Mutating a helical minibinder against a Thermaceae peroxiredoxin

The site on this thioredoxin-dependent peroxiredoxin from Thermaceae posed a mixed chemical problem. Formed mostly by loops and a short stretch of helix, it set aromatic and proline rings beside positive charges and backbone polar groups, so a binder had to cover oily surface without leaving polar atoms unpaired. All structures and outcomes described here were computed, and none was measured in an experiment.

Target sequence: MRALAWVLIFSLFGARAVSPGDPAPLPKVSDSYGKPVDLAQITKAGKYVVLWFYPKASSPGCSAQGKRYADLYEEFARYNVEVFGVSHDPAAEQCEFIEKLALKGGMIPDRDGALAKAYKVNNLFGFYARDTFLINPQGRVEKVWRNVNPFKDPDTVLSYLKEKLGK

Starting binder, 69 residues: SEEVRRRLREIAEARILLQDDRDMFEDFMRRNRGRFSPGLADLMERTFEEFMRRQRRILDAAERAARAQ

Predicted structure:
């Protein structure tokens, strides 16, 4: 039966992992306030992009992660890094998350799941795995951290940048 | 000791993440309960509560062990 062979061939081509050195998926998206975000143009402007995928806006672990990214925001800015949180939550819930905690950086409401799919982030009923990606100014994946500890992830990313780019 | 403080901090963080699990489950059921029969929805809630009880027991035991150091 050719259906099984078709599935295997399709899986091999569609199951590619996202790895350092790969071209990063950089679609045009909108932030939680409806503002266009052109990830490709951010990298072409010489900036790094951090995408921190998280399961649910305003949950305590996600709040701890978001607050720490906010605490470190000026450090990331000094390294020319833009930081975006990504979840399946509706934009209004991401706006509430930002406003209640005074979070910094941007949030992307990935309502159709296209961004999580492009980055191969596990999606359990709209709750994304905690995967963090660093994208370099060449538009390539610089570093991948899968299933991160939300209490440590922002410091881990910043430490990598400090080591890579110097003080 | 610093090792005991670190261990207790890790346990506290795990309790926070368990609350994430509850928030996610409650949100999932809020959005989707009407798609399930009442019997299935009740089973899902009971199964989730058993998971939560088991995880709390594990964390409680770990905390007792850490404090006994």
């Amino acid at each position: 039966m050719r259906a099984l062979a078709w599935v295997l061939i399709f899986s091999l081509f569609g199951a590619r992992a996202v790895s350092p050195g790969d071209p990063a998926p950089l679609p045009k998206v909108s932030d939680s306030y409806g503002k266009p975000v052109d990830l490709a143009q951010i990298t072409k402007a010489g900036k790094y992009v951090v995408l921190w995928f998280y399961p649910k806006a305003s949950s305590p672990g996600c709040s701890a992660q978001g607050k720490r990214y906010a605490d470190l925001y000026e450090e990331f800015a000094r390294y020319n890094v833009e930081v975006f949180g990504v979840s399946h939550d509706p934009a209004a819930e991401q706006c509430e998350f930002i406003e209640k905690l005074a979070l910094k950086g941007g949030m992307i409401p990935d309502r159709d799941g296209a961004l999580a799919k492009a980055y191969k982030v596990n999606n359990l009923f709209g709750f994304y795995a905690r995967d963090t990606f660093l994208i370099n100014p060449q538009g390539r994946v610089e570093k991948v951290w899968r299933n991160v500890n939300p209490f440590k992830d922002p410091d881990t990313v910043l430490s990598y940048l400090k080591e890579k780019l110097g003080k | 000791s610093e090792e005991v403080r670190r261990r207790l901090r890790e346990i506290a963080e795990a309790r926070i993440l368990l609350q994430d699990d509850r928030d996610m489950f409650e949100d999932f059921m809020r959005r989707n309960r009407g798609r399930f029969s009442p019997g299935l929805a009740d089973l899902m809630e009971r199964t989730f509560e058993e998971f939560m009880r088991r995880q709390r027991r594990i964390l409680d035991a770990a905390e007792r062990a850490a404090r006994a150091q």

The binder initially met the target through its first helix. Binder E13, I16 and L17 lay against target F151, with I16 also reaching P60 and L17 reaching P150. Binder Q19 touched P60, while D20 contacted target S59, P60, G61 and R130. Farther along, binder M24, D27 and F28 faced target P55, K56, F125 and F127. Each round mutated the template, meaning the best design so far, and was compared with it.

Round 1 combined I16V and D20V and was far inferior by the score. The variant could not be placed reliably on the target. Valine at 20 could offer neither the aspartate's salt bridge to R130 nor its hydrogen bond to the G61 backbone, and valine at 16 had less reach toward P60 and F151. Either change could have contributed.

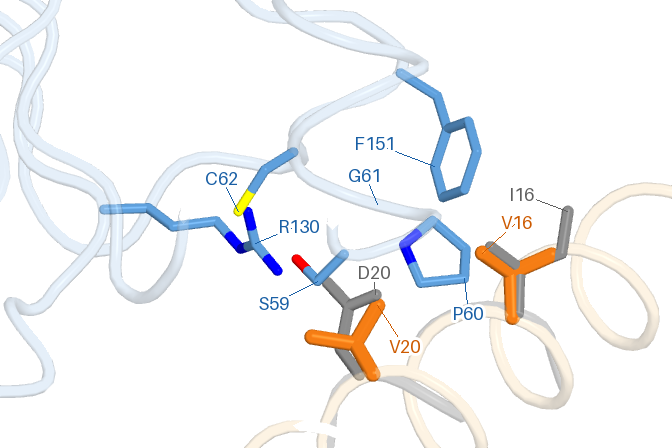
I16V and D20V on the earlier pose near target P60, G61, R130 and F151, with old side chains gray, new ones orange and target residues blue. Here and below, any dashes link polar atoms that lie close in one sampled model; some don't hold up in repeat predictions, and the text doesn't count them.

E13L and D20Q, in round 2, also proved far inferior, with no dependable binding mode. Leucine replaced a glutamate that had rested on F151. Glutamine kept position 20 polar but lengthened it and removed the charge that had paired with R130.

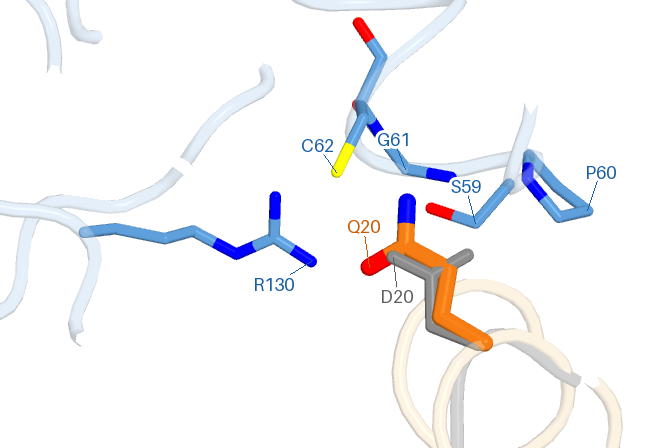
D20Q, overlaid on the earlier pose, beside target S59, G61 and R130.

Round 3 introduced D27Q and F28Y, and the result was far inferior, its placement uncertain. Glutamine could not reproduce the salt bridge from D27 to target K56, while tyrosine added a hydroxyl to a ring that had nestled against F125 and F127. The two possible costs could not be separated.

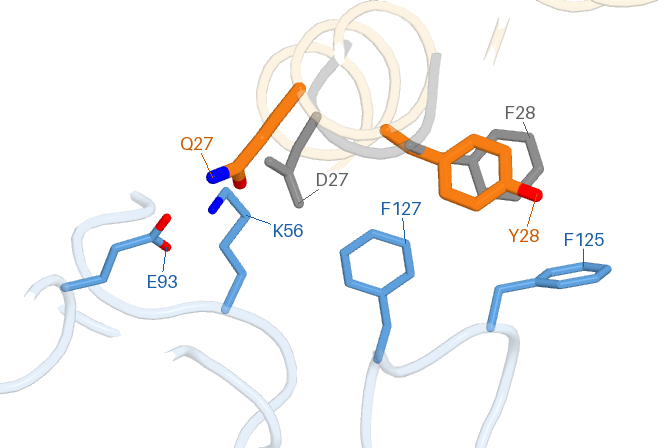
D27Q and F28Y on the earlier pose, with target K56, F125 and F127.

In round 4, N32F with E49R was superior by the score and became the template. N32 had made no lasting target contact, whereas F32 lay against F125, although binder M24 lost its contact with K56. Position 49, on the second helix, stayed off the interface. The added aromatic packing was the likelier source of the gain, but neither mutation was tested alone.

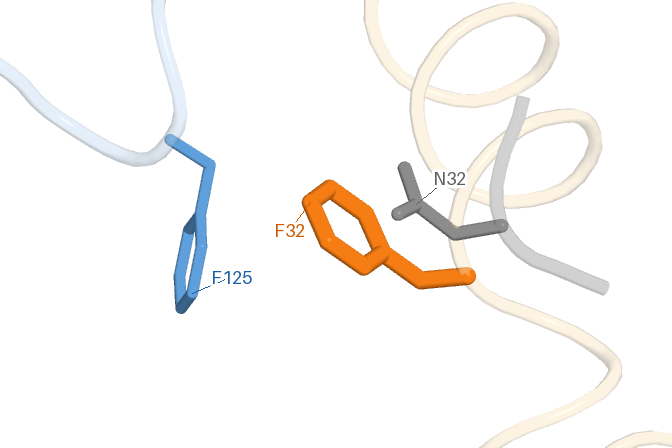
N32F next to target F125.

D20S and D23I made round 5 far inferior to this template. Serine kept the hydrogen bond to the G61 backbone but lost the R130 salt bridge, the P60 contact and a hydrogen bond that D20 made to S59. Isoleucine settled against P60, which D23 had only grazed, and M24 regained K56. These gains apparently could not replace the aspartate's polar network.

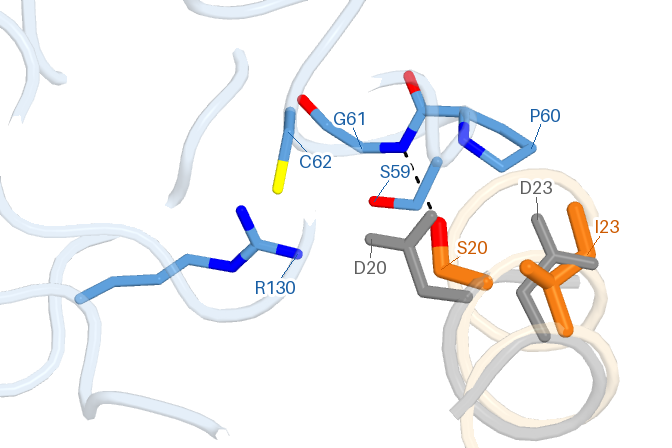
D20S and D23I near target S59, P60, G61 and R130.

The score was essentially unchanged by M52Q in round 6, and the template stayed. Neither side chain at this second-helix position engaged the target consistently.

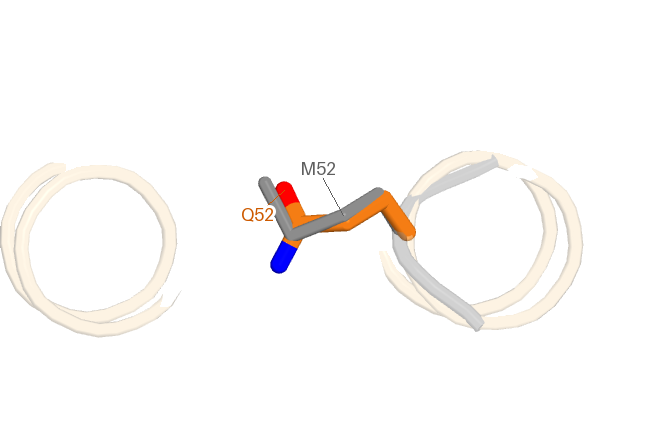
M52Q, with no target residue near enough to draw.

Round 7 tested L17S, which was inferior. Leucine had covered the rings of target P150 and F151, whereas the small, polar serine only brushed F151.

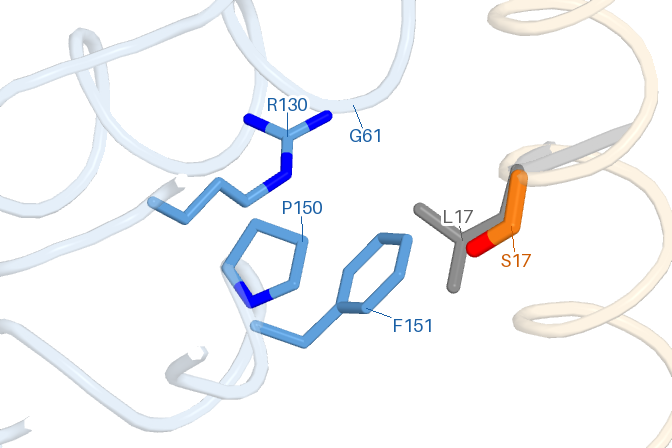
L17S beside target P150 and F151.

L17N, in round 8, was likewise inferior. Asparagine was closer to leucine in size, yet made only glancing contact with P150 and F151. Together, the two substitutions suggested that this patch favored a substantial nonpolar side chain.

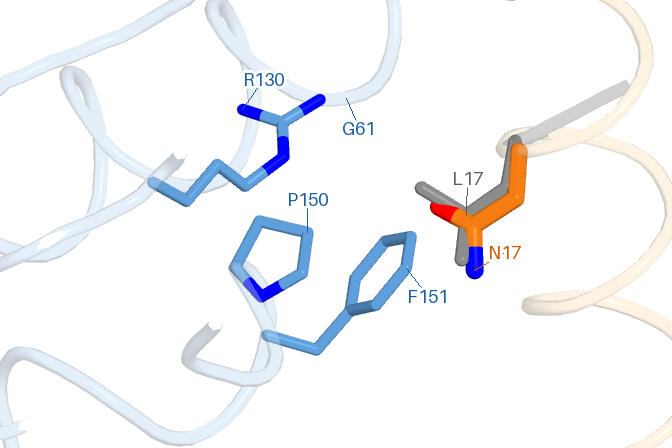
L17N facing target P150 and F151.

With E13D, round 9 came out about level with the template and was not adopted. The shorter aspartate still rested on F151, so the extra length of glutamate seemed dispensable.

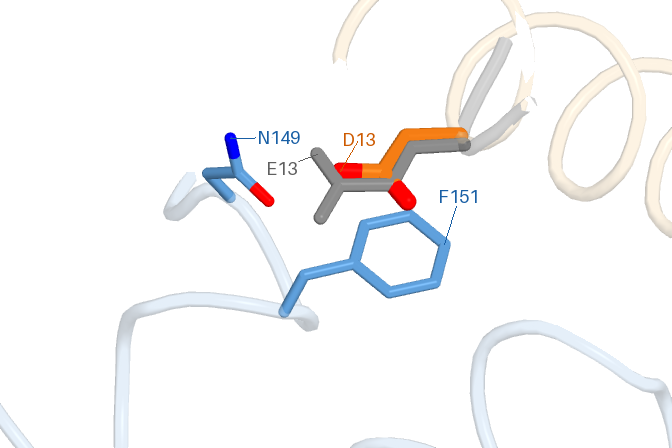
E13D near target N149 and F151.

D20N alone was far inferior in round 10, leaving no credible pose. Asparagine has nearly the shape of aspartate, but is neutral and replaces one accepting oxygen with a hydrogen-bond donor. The result implied that the carboxylate itself was needed to engage R130, S59 and the G61 backbone together.

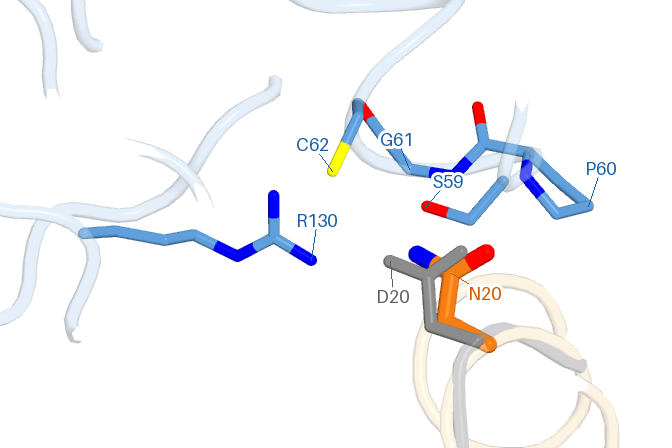
D20N, superimposed on the earlier pose, among target S59, G61 and R130.

Round 11 paired E13K with F28L and was inferior. K13 still touched F151, and L28 still touched F125 and F127. Elsewhere, binder F36 gained contact with F125, while binder R31 lost a hydrogen bond it had made to the F125 backbone. That loss, the smaller side chain at 28 or the charge reversal at 13 might each have mattered.

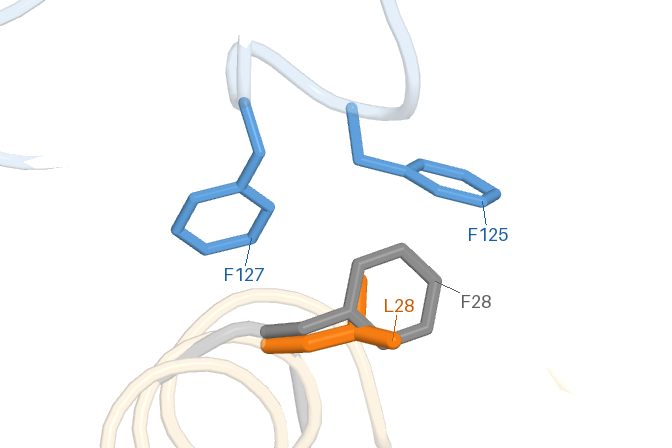
F28L with target F125 and F127, the old binder laid onto the new pose.

An inferior design also resulted from I11V and F32E in round 12. Position 11 had no stable contact in either form, but glutamate at 32 gave up the packing against F125. This supported a role for the F32 ring, although an effect of I11V within the binder was not excluded.

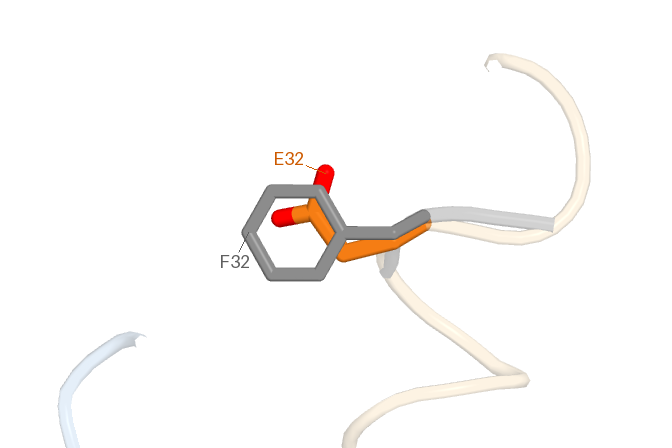
F32E, with the old binder laid onto the new pose and no target residue within drawing range.

Round 13 joined E13D to R31N and was far inferior by the score. D13 kept its F151 contact, while the short asparagine no longer reached the F125 backbone, to which arginine had hydrogen-bonded. Because E13D alone had been neutral on the same template, the decline pointed to R31N.

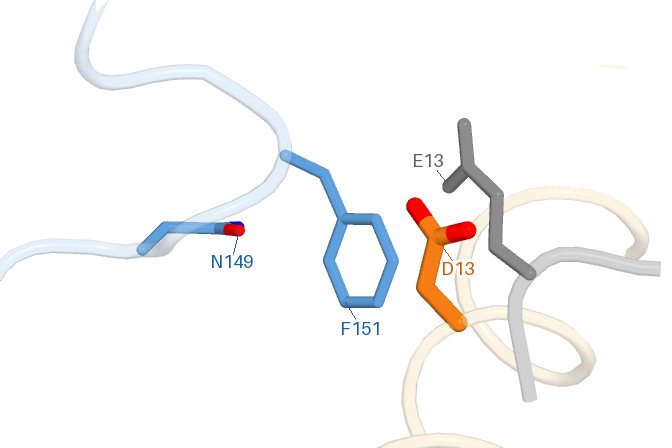
E13D alongside target N149 and F151.

In round 14, D23V was superior and took over as the template. Aspartate had only skimmed target S59 and P60, whereas valine packed against S59. A compact nonpolar group probably suited this edge better than a charge with no salt-bridge partner. The isoleucine of round 5 had also made contact nearby, but any benefit could have been hidden by D20S.

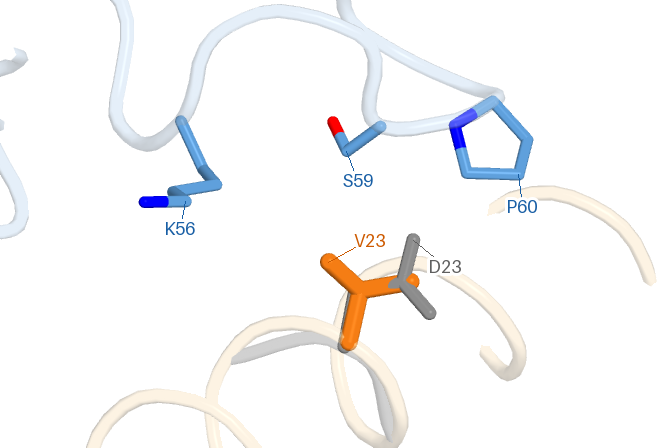
D23V near target K56, S59 and P60.

L17A with D20A, in round 15, was far inferior and yielded no trustworthy complex. The alanines removed both the leucine that had covered P150 and F151 and the carboxylate that had met S59, G61 and R130, two features already implicated by single mutations.

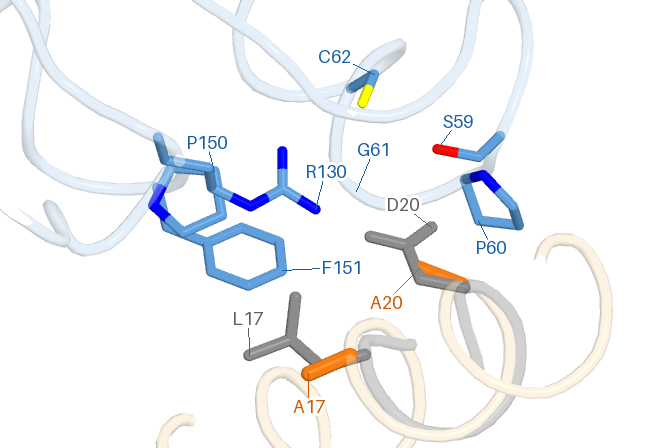
L17A and D20A on the earlier pose, with target G61, R130, P150 and F151.

Round 16 examined D20Q by itself, and it was far inferior, again without a settled pose. The longer, neutral amide evidently could not stand in for aspartate at R130. This mutation might therefore have been enough to explain round 2.

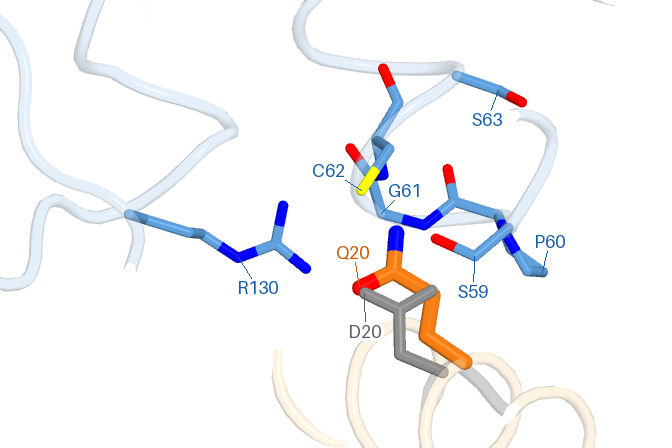
D20Q mapped onto the earlier pose near target S59, G61, S63 and R130.

The outcome for D20L in round 17 was also far inferior, with no reliable placement. Leucine offered neither charge nor side-chain hydrogen bonds and, in the earlier pose, would presumably have left the polar groups of S59, G61 and R130 without their partner.

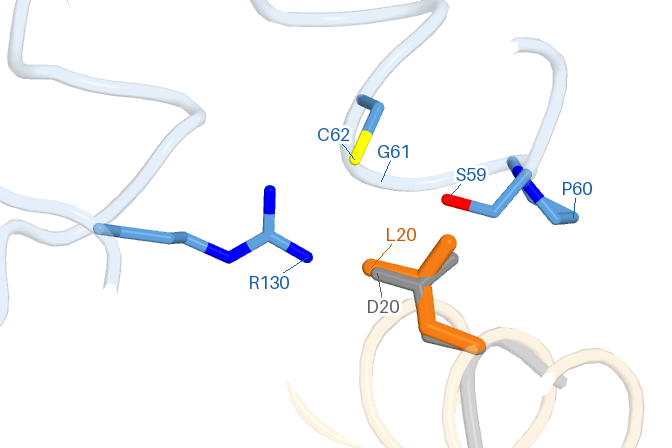
D20L placed on the earlier pose by target S59, G61 and R130.

Q19Y and R31Y together were far inferior in round 18. Y19 packed against P60, which glutamine had scarcely met in this template, but Y31 lost the hydrogen bond to the F125 backbone. Packing of binder V23 on S59 and of D27 on K56 also disappeared. As in round 13, removal of R31 was a plausible cause, though Q19Y may have shared responsibility.

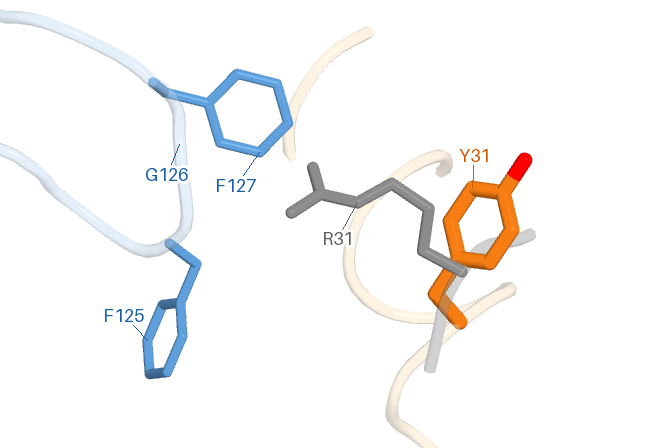
R31Y beside target F125, G126 and F127.

Round 19, with D27A and F32P, was inferior. Alanine still touched F127 but lost both packing and the salt bridge with K56. Proline gave up the F125 contact and may also have disturbed the helix. Their individual effects remained unresolved.

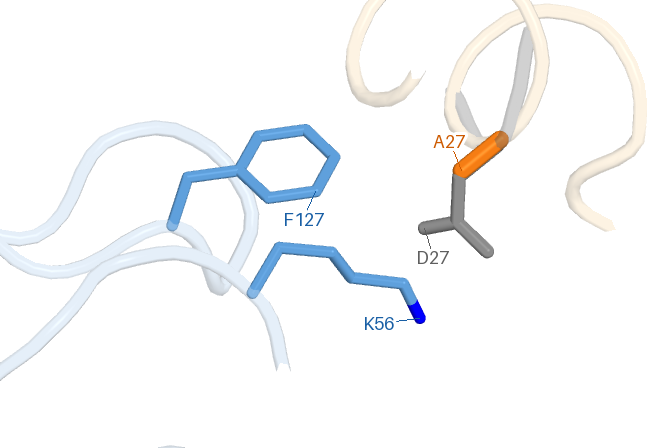
D27A near target K56 and F127.

The best design overall was that of round 14, carrying D23V, N32F and E49R. It was far superior to the starting binder by the score, and its interface was predicted with confidence.

Final binder: SEEVRRRLREIAEARILLQDDRVMFEDFMRRFRGRFSPGLADLMERTFREFMRRQRRILDAAERAARAQ

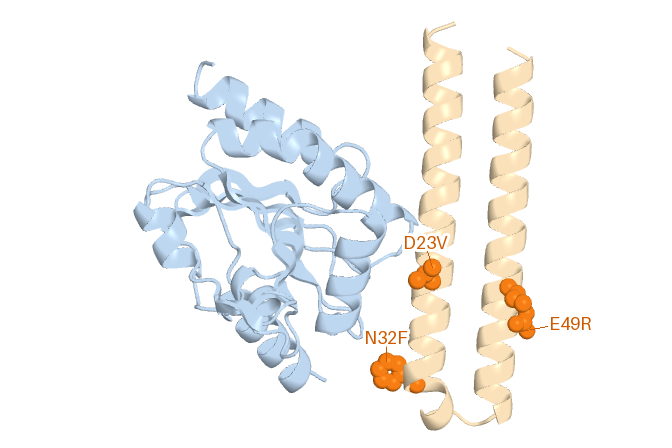
The final complex, with the target pale blue, the binder pale orange and side chains that differ from the start as orange spheres.

The predictions favored a helix anchored by aspartate at binder position 20, paired with target R130 and hydrogen-bonded to S59 and the G61 backbone. Every variant lacking it fared far worse, even with asparagine in its place. On one side, they favored nonpolar bulk from L17 against P150 and F151, accompanied by I16 against P60 and F151, while position 13 accepted either acidic residue. On the other, they favored a small hydrophobic side chain at 23 against S59 and a long hydrogen-bond donor, R31, reaching the F125 backbone.

Support for F28 and F32 on the target's F125 and F127 patch, and for D27 opposite K56, came only from paired mutations and was less certain. M24 covered P55 and F127 but was never varied. For predicted binding, the changes to avoid were any replacement of D20, small or polar residues at 17 and loss of R31, and probably also removal of the aromatic rings at 28 and 32 or the negative charge at 27.